The target is a DUF971 domain-containing protein from a Chloroflexota bacterium.

Target sequence: MMQITWEGGHVSSYRGEQLRWACPCAECRGEAGAPGRLSRVRNLPDEELRIQDVTLVGQYALQIRFDSGHATGLYSFSYLRSLDRADRPG

Starting minibinder: QTFEKLRVTFENDDKRTVLEFIFLKNYKWKDDKYTVAYPIRYYIGNGKYIDKYQVESKDNNRKYISEEEFEGVLRLQ

The two are predicted to dock like this:
């Protein structure tokens, strides 16, 4: 699990599996009409779902590394905020 | 979007990591090598912080530079 406490005190929570399946990198998401790698699989090993490290990119994003070594996803703060709304019931 | 303060926590195998950042004023300038600097204050424990300076080039490459190099750029402002 990763949590972000934003300026103003709001707290967002993200599970490792949520972040991994939502990885925005070109390989995972797909590009130029080609389907991404994650659209071609239904399951990932546990090591792909465990957060190993989180690092800051500029003042606008987080890089998330998973135990598998996958680290190409740059999660902008606006993207992370959008995942909060997508995780709502309904 | 700009944030003054951000706290990130994550857990793996019962190990909990806490990251705390304060975003300092970024600087944009017309350098052949770098276009923007992101000064960031990192919490390092025991009530202490360290300032780090990440710079970005026109091709979106990023790296950290020393405080001395950053101060040199500020003097050109």
């Amino acid at each position: 699990m990763m949590q972000i406490t934003w300026e103003g005190g709001h707290v967002s929570s993200y599970r490792g599996e949520q972040l991994r399946w939502a990885c925005p990198c070109a390989e995972c998401r797909g590009e130029a009409g080609a389907p991404g790698r994650l659209s071609r699989v239904r399951n990932l090993p546990d090591e792909e779902l465990r957060i190993q490290d989180v690092t800051l990119v500029g003042q606008y994003a987080l890089q998330i590394r998973f135990d598998s070594g996958h680290a190409t996803g740059l999660y902008s703060f606006s993207y992370l905020r959008s995942l909060d709304r997508a995780d709502r019931p309904g | 979007q700009t944030f003054e303060k951000l706290r990130v926590t994550f857990e793996n195998d019962d190990k909990r990591t806490v990251l705390e950042f304060i975003f300092l004023k970024n600087y944009k300038w017309k350098d052949d090598k770098y276009t923007v600097a992101y000064p960031i204050r990192y919490y390092i424990g025991n009530g202490k912080y360290i300032d780090k300076y990440q710079v970005e080039s026109k091709d979106n490459n990023r790296k950290y530079i020393s405080e001395e190099e950053f101060e040199g750029v500020l003097r050109l402002q």

All structures and binding outcomes here are computed predictions, not measurements.

## Step 1: F3V, L24I

The binder substitutions F3V and L24I are predicted to be highly unfavorable for binding. Binder F3 rests against target W6 and F77, while binder L24 makes no lasting contact. Valine may be too small to cover the two aromatic rings, although the variant cannot be placed reliably. The starting design remains the parent sequence, which is replaced only when a variant improves on it.

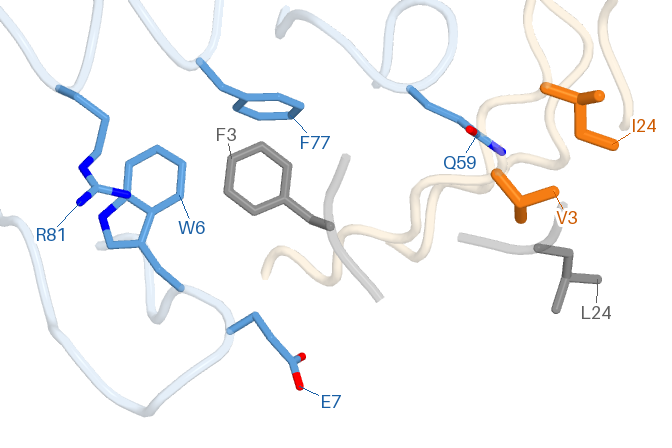
F3V and L24I laid onto the parent pose near target W6 and F77, with old side chains gray, new ones orange and target residues blue. Throughout, dashed lines are the polar contacts of just the one model drawn; the text counts only contacts that most of the models share.

## Step 2: T9V, F23M, L24Q, E56K

With T9V, F23M, L24Q and E56K, predicted binding deteriorates sharply. Binder M23 keeps the phenylalanine's contacts with target L56 and Q59 and adds target F77. Binder V9 retains a backbone hydrogen bond to target Q3, and the other two positions stay unengaged. These contacts do not explain the loss.

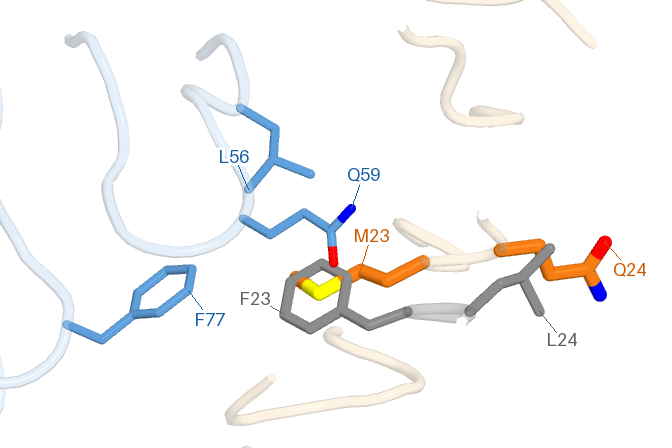
F23M and L24Q with target L56, Q59 and F77.

## Step 3: F23Y, E56I

F23Y with E56I seems to diminish modelled affinity greatly. The tyrosine hydrogen-bonds to the backbone of target Q59 but gives up target L56, which binder I56 only grazes. The polar bond may be a poor exchange for nonpolar packing.

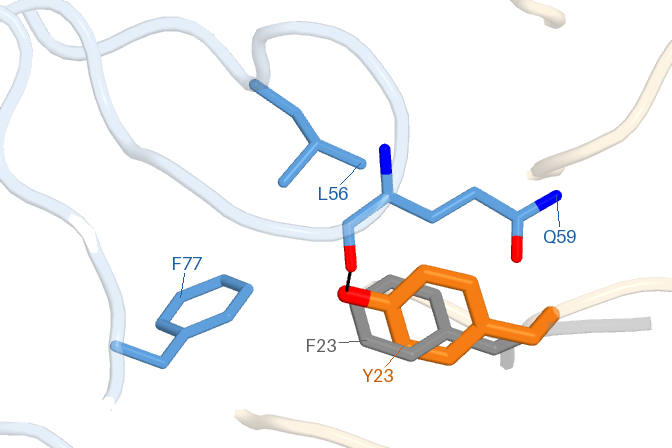
F23Y with target L56, Q59 and F77.

## Step 4: F3Y, F23V

Predicted affinity after F3Y and F23V is much reduced, and no dependable binding mode emerges. Tyrosine adds a hydroxyl to the ring that meets target W6 and F77, while valine may fall short of target L56 and Q59. Either could be responsible.

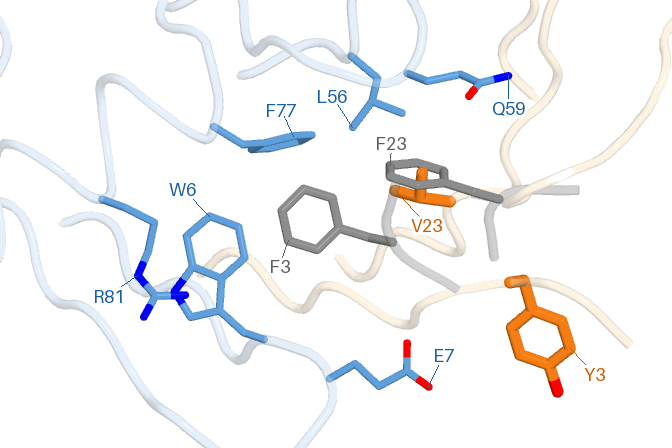
F3Y and F23V with target W6, L56, Q59 and F77.

## Step 5: F21R, Q54G

Relative to the parent sequence, F21R with Q54G is expected to bind far worse. The variant's placement is uncertain, but arginine would bring a charge to where binder F21 covers nonpolar target L56. Binder Q54 has no persistent contact, though glycine could loosen its strand.

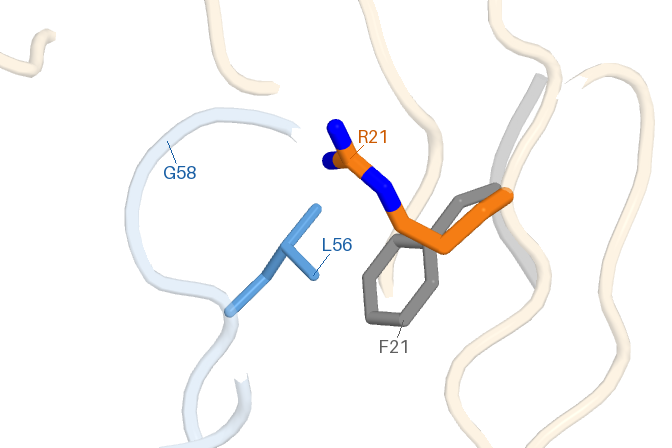
F21R with target L56 and G58.

## Step 6: F10P, I40N

F10P with I40N is computed to be very unfavorable for binding, leaving no well-defined complex. Binder F10 lies against target M2, I51, D53 and V54, on a strand that pairs with the target's backbone. Proline removes the aromatic ring and probably distorts that strand. Binder I40 lies outside the interface, so asparagine might act through the fold.

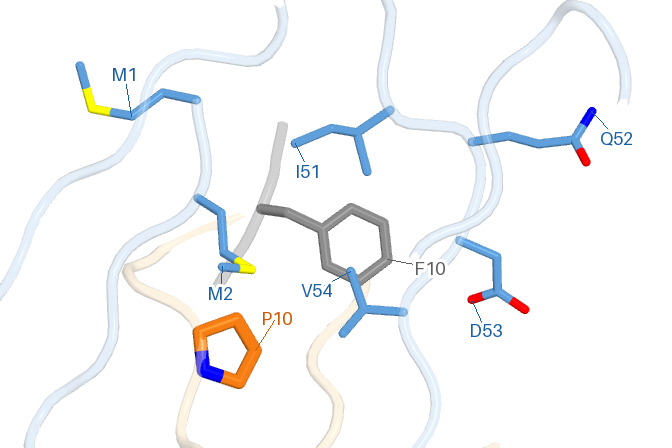
F10P laid onto the parent pose beside target M2, I51, D53 and V54.

## Step 7: Q1T, F10R, N12R, F23Y

With Q1T, F10R, N12R and F23Y, modelled binding deteriorates severely, and the pose is unresolved. Besides altering two packing phenylalanines, the set removes binder N12, which hydrogen-bonds to target D67 and the backbone of target I51. Binder Q1 only brushes target Q59 and seems a less likely cause.

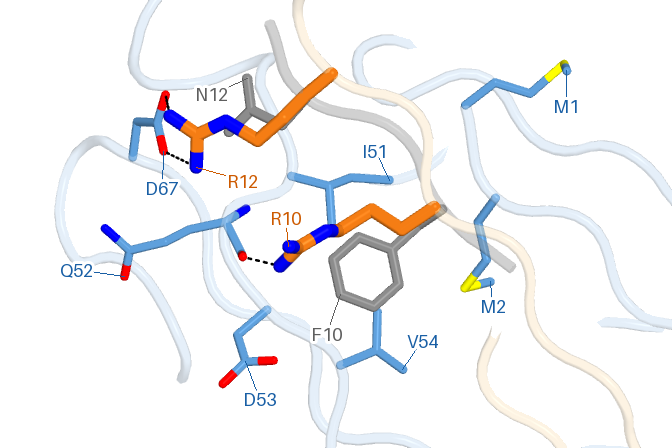
F10R and N12R with target M2, I51, V54 and D67.

## Step 8: T9V, E56I

T9V with E56I seems to enhance predicted affinity, and this variant becomes the parent sequence. Binder I56 packs against target L56, where glutamate made no stable contact, plausibly extending the nonpolar cover around that leucine. Binder V9, a good strand former, keeps the backbone pairing with target Q3, and binder N12 gains contact with target R50.

Neither substitution can be credited alone. Each appeared earlier beside a replacement of binder F23, which casts suspicion on those replacements in steps 2 and 3.

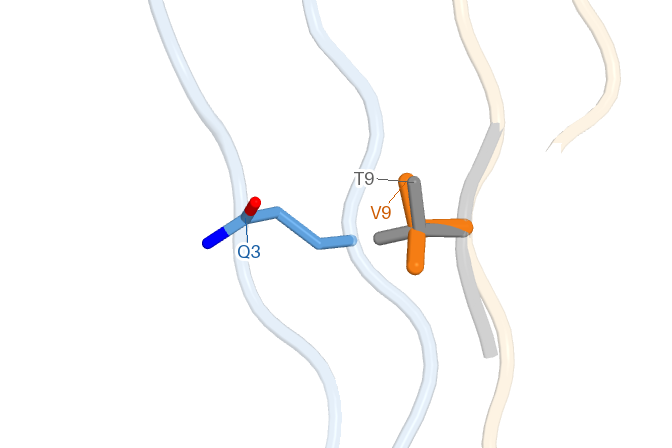
T9V with target Q3.

## Step 9: E4Q, L6D, F10L, L19F

Computed affinity after E4Q, L6D, F10L and L19F is greatly reduced, with no reliable pose. Binder L6 nestles against target I4, W6 and F77, where burying aspartate should be costly. That cost, or the other packing changes, may outweigh any relief of repulsion between binder E4 and target E7.

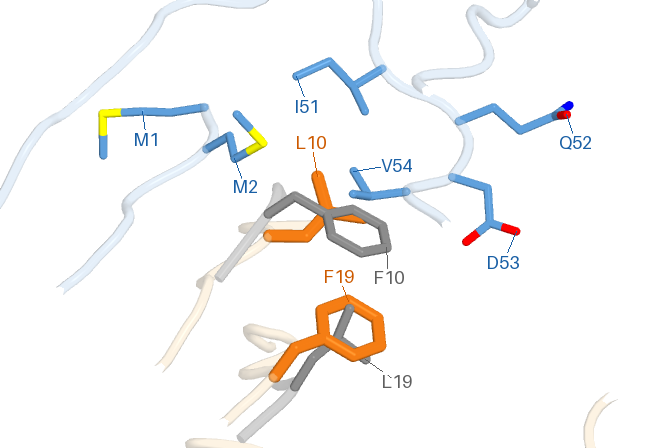
F10L and L19F with target M2, I51, D53 and V54.

## Step 10: N12A, N60Q

Relative to the parent sequence, N12A with N60Q is predicted to bind worse. Alanine touches target Q52 but forfeits the contact with target R50 and the hydrogen bonds to target I51 and D67. Binder Q60 loses the asparagine's bond to the backbone of target G58, and binder D13 now approaches the like-charged target D67. Poorer polar pairing is a possible cause.

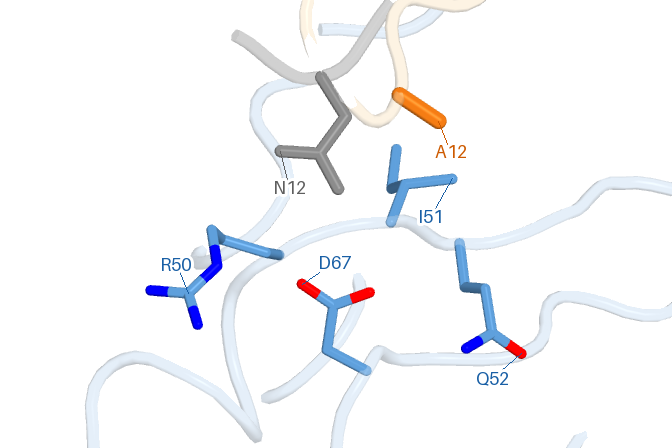
N12A with target R50, I51, Q52 and D67.

## Step 11: R7H, T35Q, N60S, R62F

R7H, T35Q, N60S and R62F are together strongly unfavorable for predicted binding. Binder H7, Q35 and S60 still hydrogen-bond to target T5, Q59 and G58, respectively. Binder F62, however, cannot replace the arginine's bond to the backbone of target L56. This is the clearest loss, though it may not explain so large a drop.

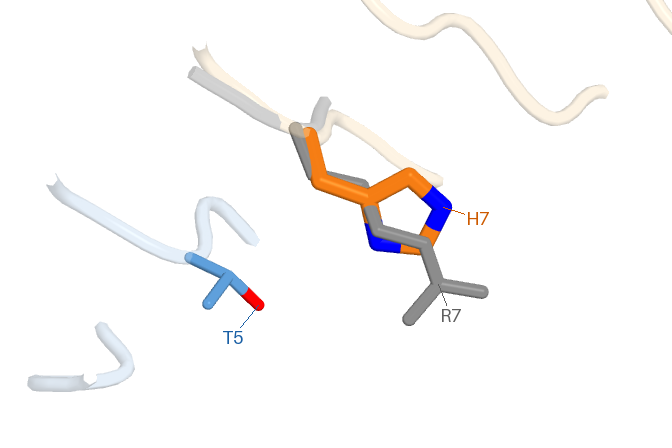
R7H with target T5.

## Step 12: L6F, R62L

With L6F and R62L, computed binding deteriorates steeply, and the binder finds no convincing position. Phenylalanine may crowd the site formed by target I4, W6 and F77, while the new leucine side chain cannot donate a hydrogen bond to target L56.

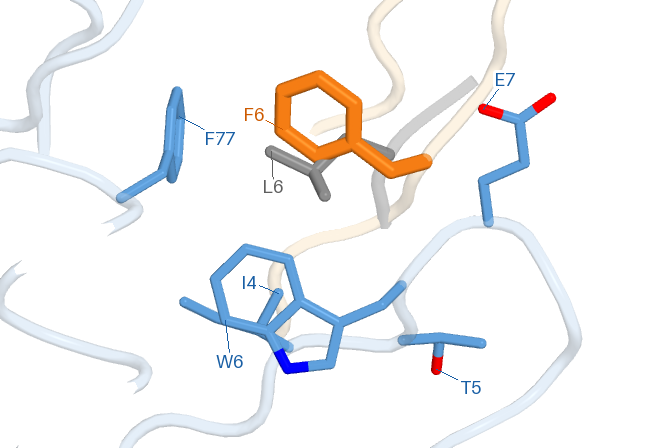
L6F with target I4, W6 and F77.

## Step 13: L6D, F10R, F21L, F23M

L6D, F10R, F21L and F23M seem to diminish predicted affinity drastically. Two charges replace nonpolar side chains on the binder's pairing strand, and two rings that cover target L56 disappear. Lost hydrophobic packing is a reasonable inference, but there is no trustworthy pose to confirm it.

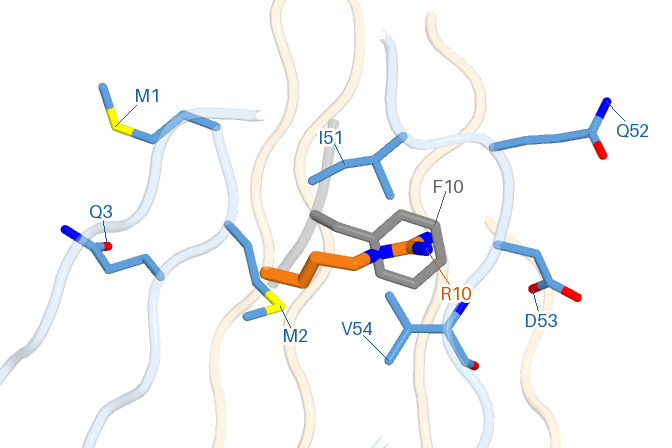
F10R with target M2, I51, D53 and V54.

## Step 14: F3M, V8I, F10D, L19W

Modelled affinity after F3M, V8I, F10D and L19W is far lower, and the geometry is uncertain. Aspartate would replace a ring with a negative charge beside target D53, while methionine removes the aromatic partner of target W6 and F77. Binder I8 and W19 may also add unwelcome bulk near target M2 and V54.

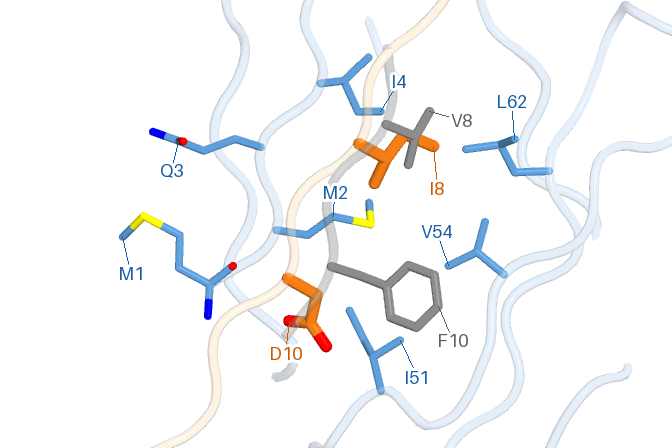
V8I and F10D with target M2, I51, V54 and L62.

## Step 15: L6F, V9L, L19F, N60Q

Relative to the parent sequence, the variant with L6F, V9L, L19F and N60Q is expected to bind much worse. Its contacts cannot be assigned. Binder V9 pairs through its backbone and binder L19 only skims target V54, so crowding by L6F, shared with step 12, is one suspect. N60Q could also disturb the bond to target G58.

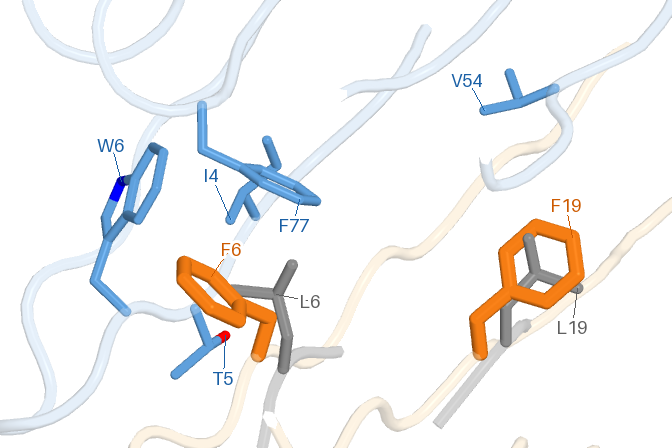
L6F and L19F with target I4, W6, V54 and F77.

## Step 16: L6F, R7M, F10Y, I56Y

L6F, R7M, F10Y and I56Y are predicted to be very unfavorable for binding, and give no settled complex. Three packing side chains grow at once, possibly overfilling the spaces beside target W6, M2 and L56. Binder R7 pairs with target T5 through backbone atoms, which methionine also supplies.

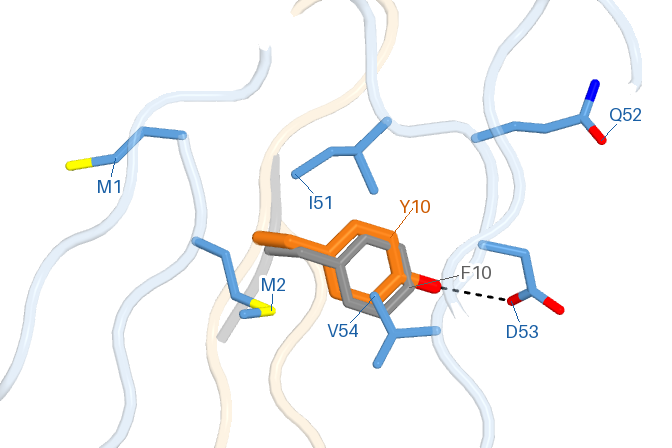
F10Y with target M2, I51, D53 and V54.

## Step 17: L6I, F23L

With L6I and F23L, predicted binding deteriorates greatly. Binder I6 keeps target W6 and F77 but loses target I4, and binder L23 makes only glancing contact with target L56, Q59 and F77. Both substitutions preserve nonpolar character, suggesting that shape and reach matter too.

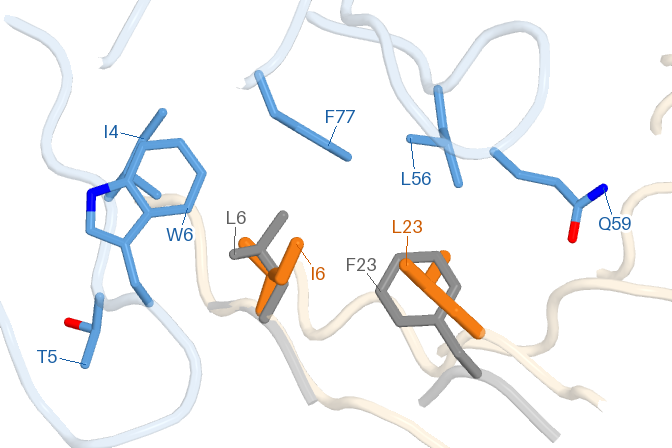
L6I and F23L with target I4, W6, L56, Q59 and F77.

## Step 18: T2H, N12A, D32E, N60Q

T2H, N12A, D32E and N60Q seem to enhance computed affinity, and all four enter the parent sequence. Binder A12 again trades hydrogen bonds for contact with target Q52. This time, binder Q60 keeps the bond to the backbone of target G58 and also leans on target V57, which may help.

Only T2H and D32E separate this variant from that of step 10. Yet binder H2 scarcely reaches target E7 and binder E32 has no regular partner, so their own contacts do not explain the reversal.

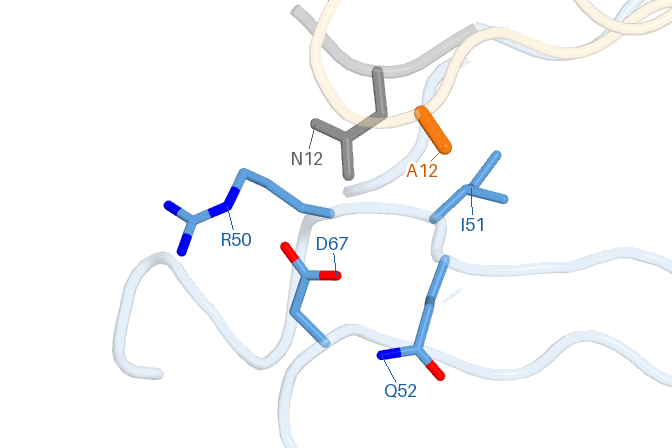
N12A with target R50, I51, Q52 and D67.

## Step 19: F10V, E11K, F21Q, R62T

Predicted affinity after F10V, E11K, F21Q and R62T is sharply reduced, with no credible pose. Valine offers less surface to target M2, D53 and V54, while glutamine and threonine probably weaken packing and hydrogen bonding at target L56. E11K reverses a charge at a position whose backbone pairs with target M1.

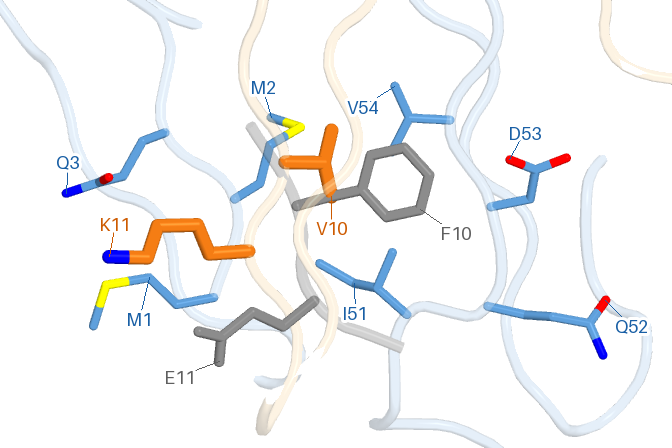
F10V and E11K with target M1, M2, D53 and V54.

## What the predictions favor

The best design is that of step 18, which carries T2H, T9V, N12A, D32E, E56I and N60Q.

Final sequence: QHFEKLRVVFEADDKRTVLEFIFLKNYKWKDEKYTVAYPIRYYIGNGKYIDKYQVISKDQNRKYISEEEFEGVLRLQ

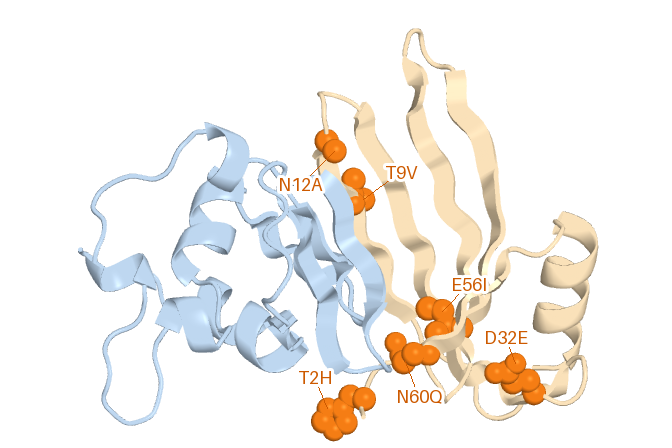
The final complex, with the target pale blue, the binder pale orange and side chains that differ from the start as orange spheres.

The predictions favor a binder strand whose positions 7, 9 and 11 pair through the backbone with target T5, Q3 and M1. Closely fitting nonpolar side chains flank this pairing: binder F3 and L6 against target W6 and F77, binder V8 against target M2 and L62, and binder F10 against target M2, D53 and V54.

Target L56 is a second focus. The favored binder surrounds it with aromatic F21 and F23 and aliphatic V36 and I56, while binder R62 and Q60 hydrogen-bond to the backbones of target L56 and G58. The hydrogen bonds of binder N12 are dispensable in at least one context.

The models argue against charges at the nonpolar sites, proline in the pairing strand, and even conservative changes of shape at binder L6 and the four interface phenylalanines. Every variant that replaces binder F3, L6, F10, F21, F23 or R62 is predicted to bind far worse. Because none of these substitutions is tested alone, the evidence favors keeping those residues as a set.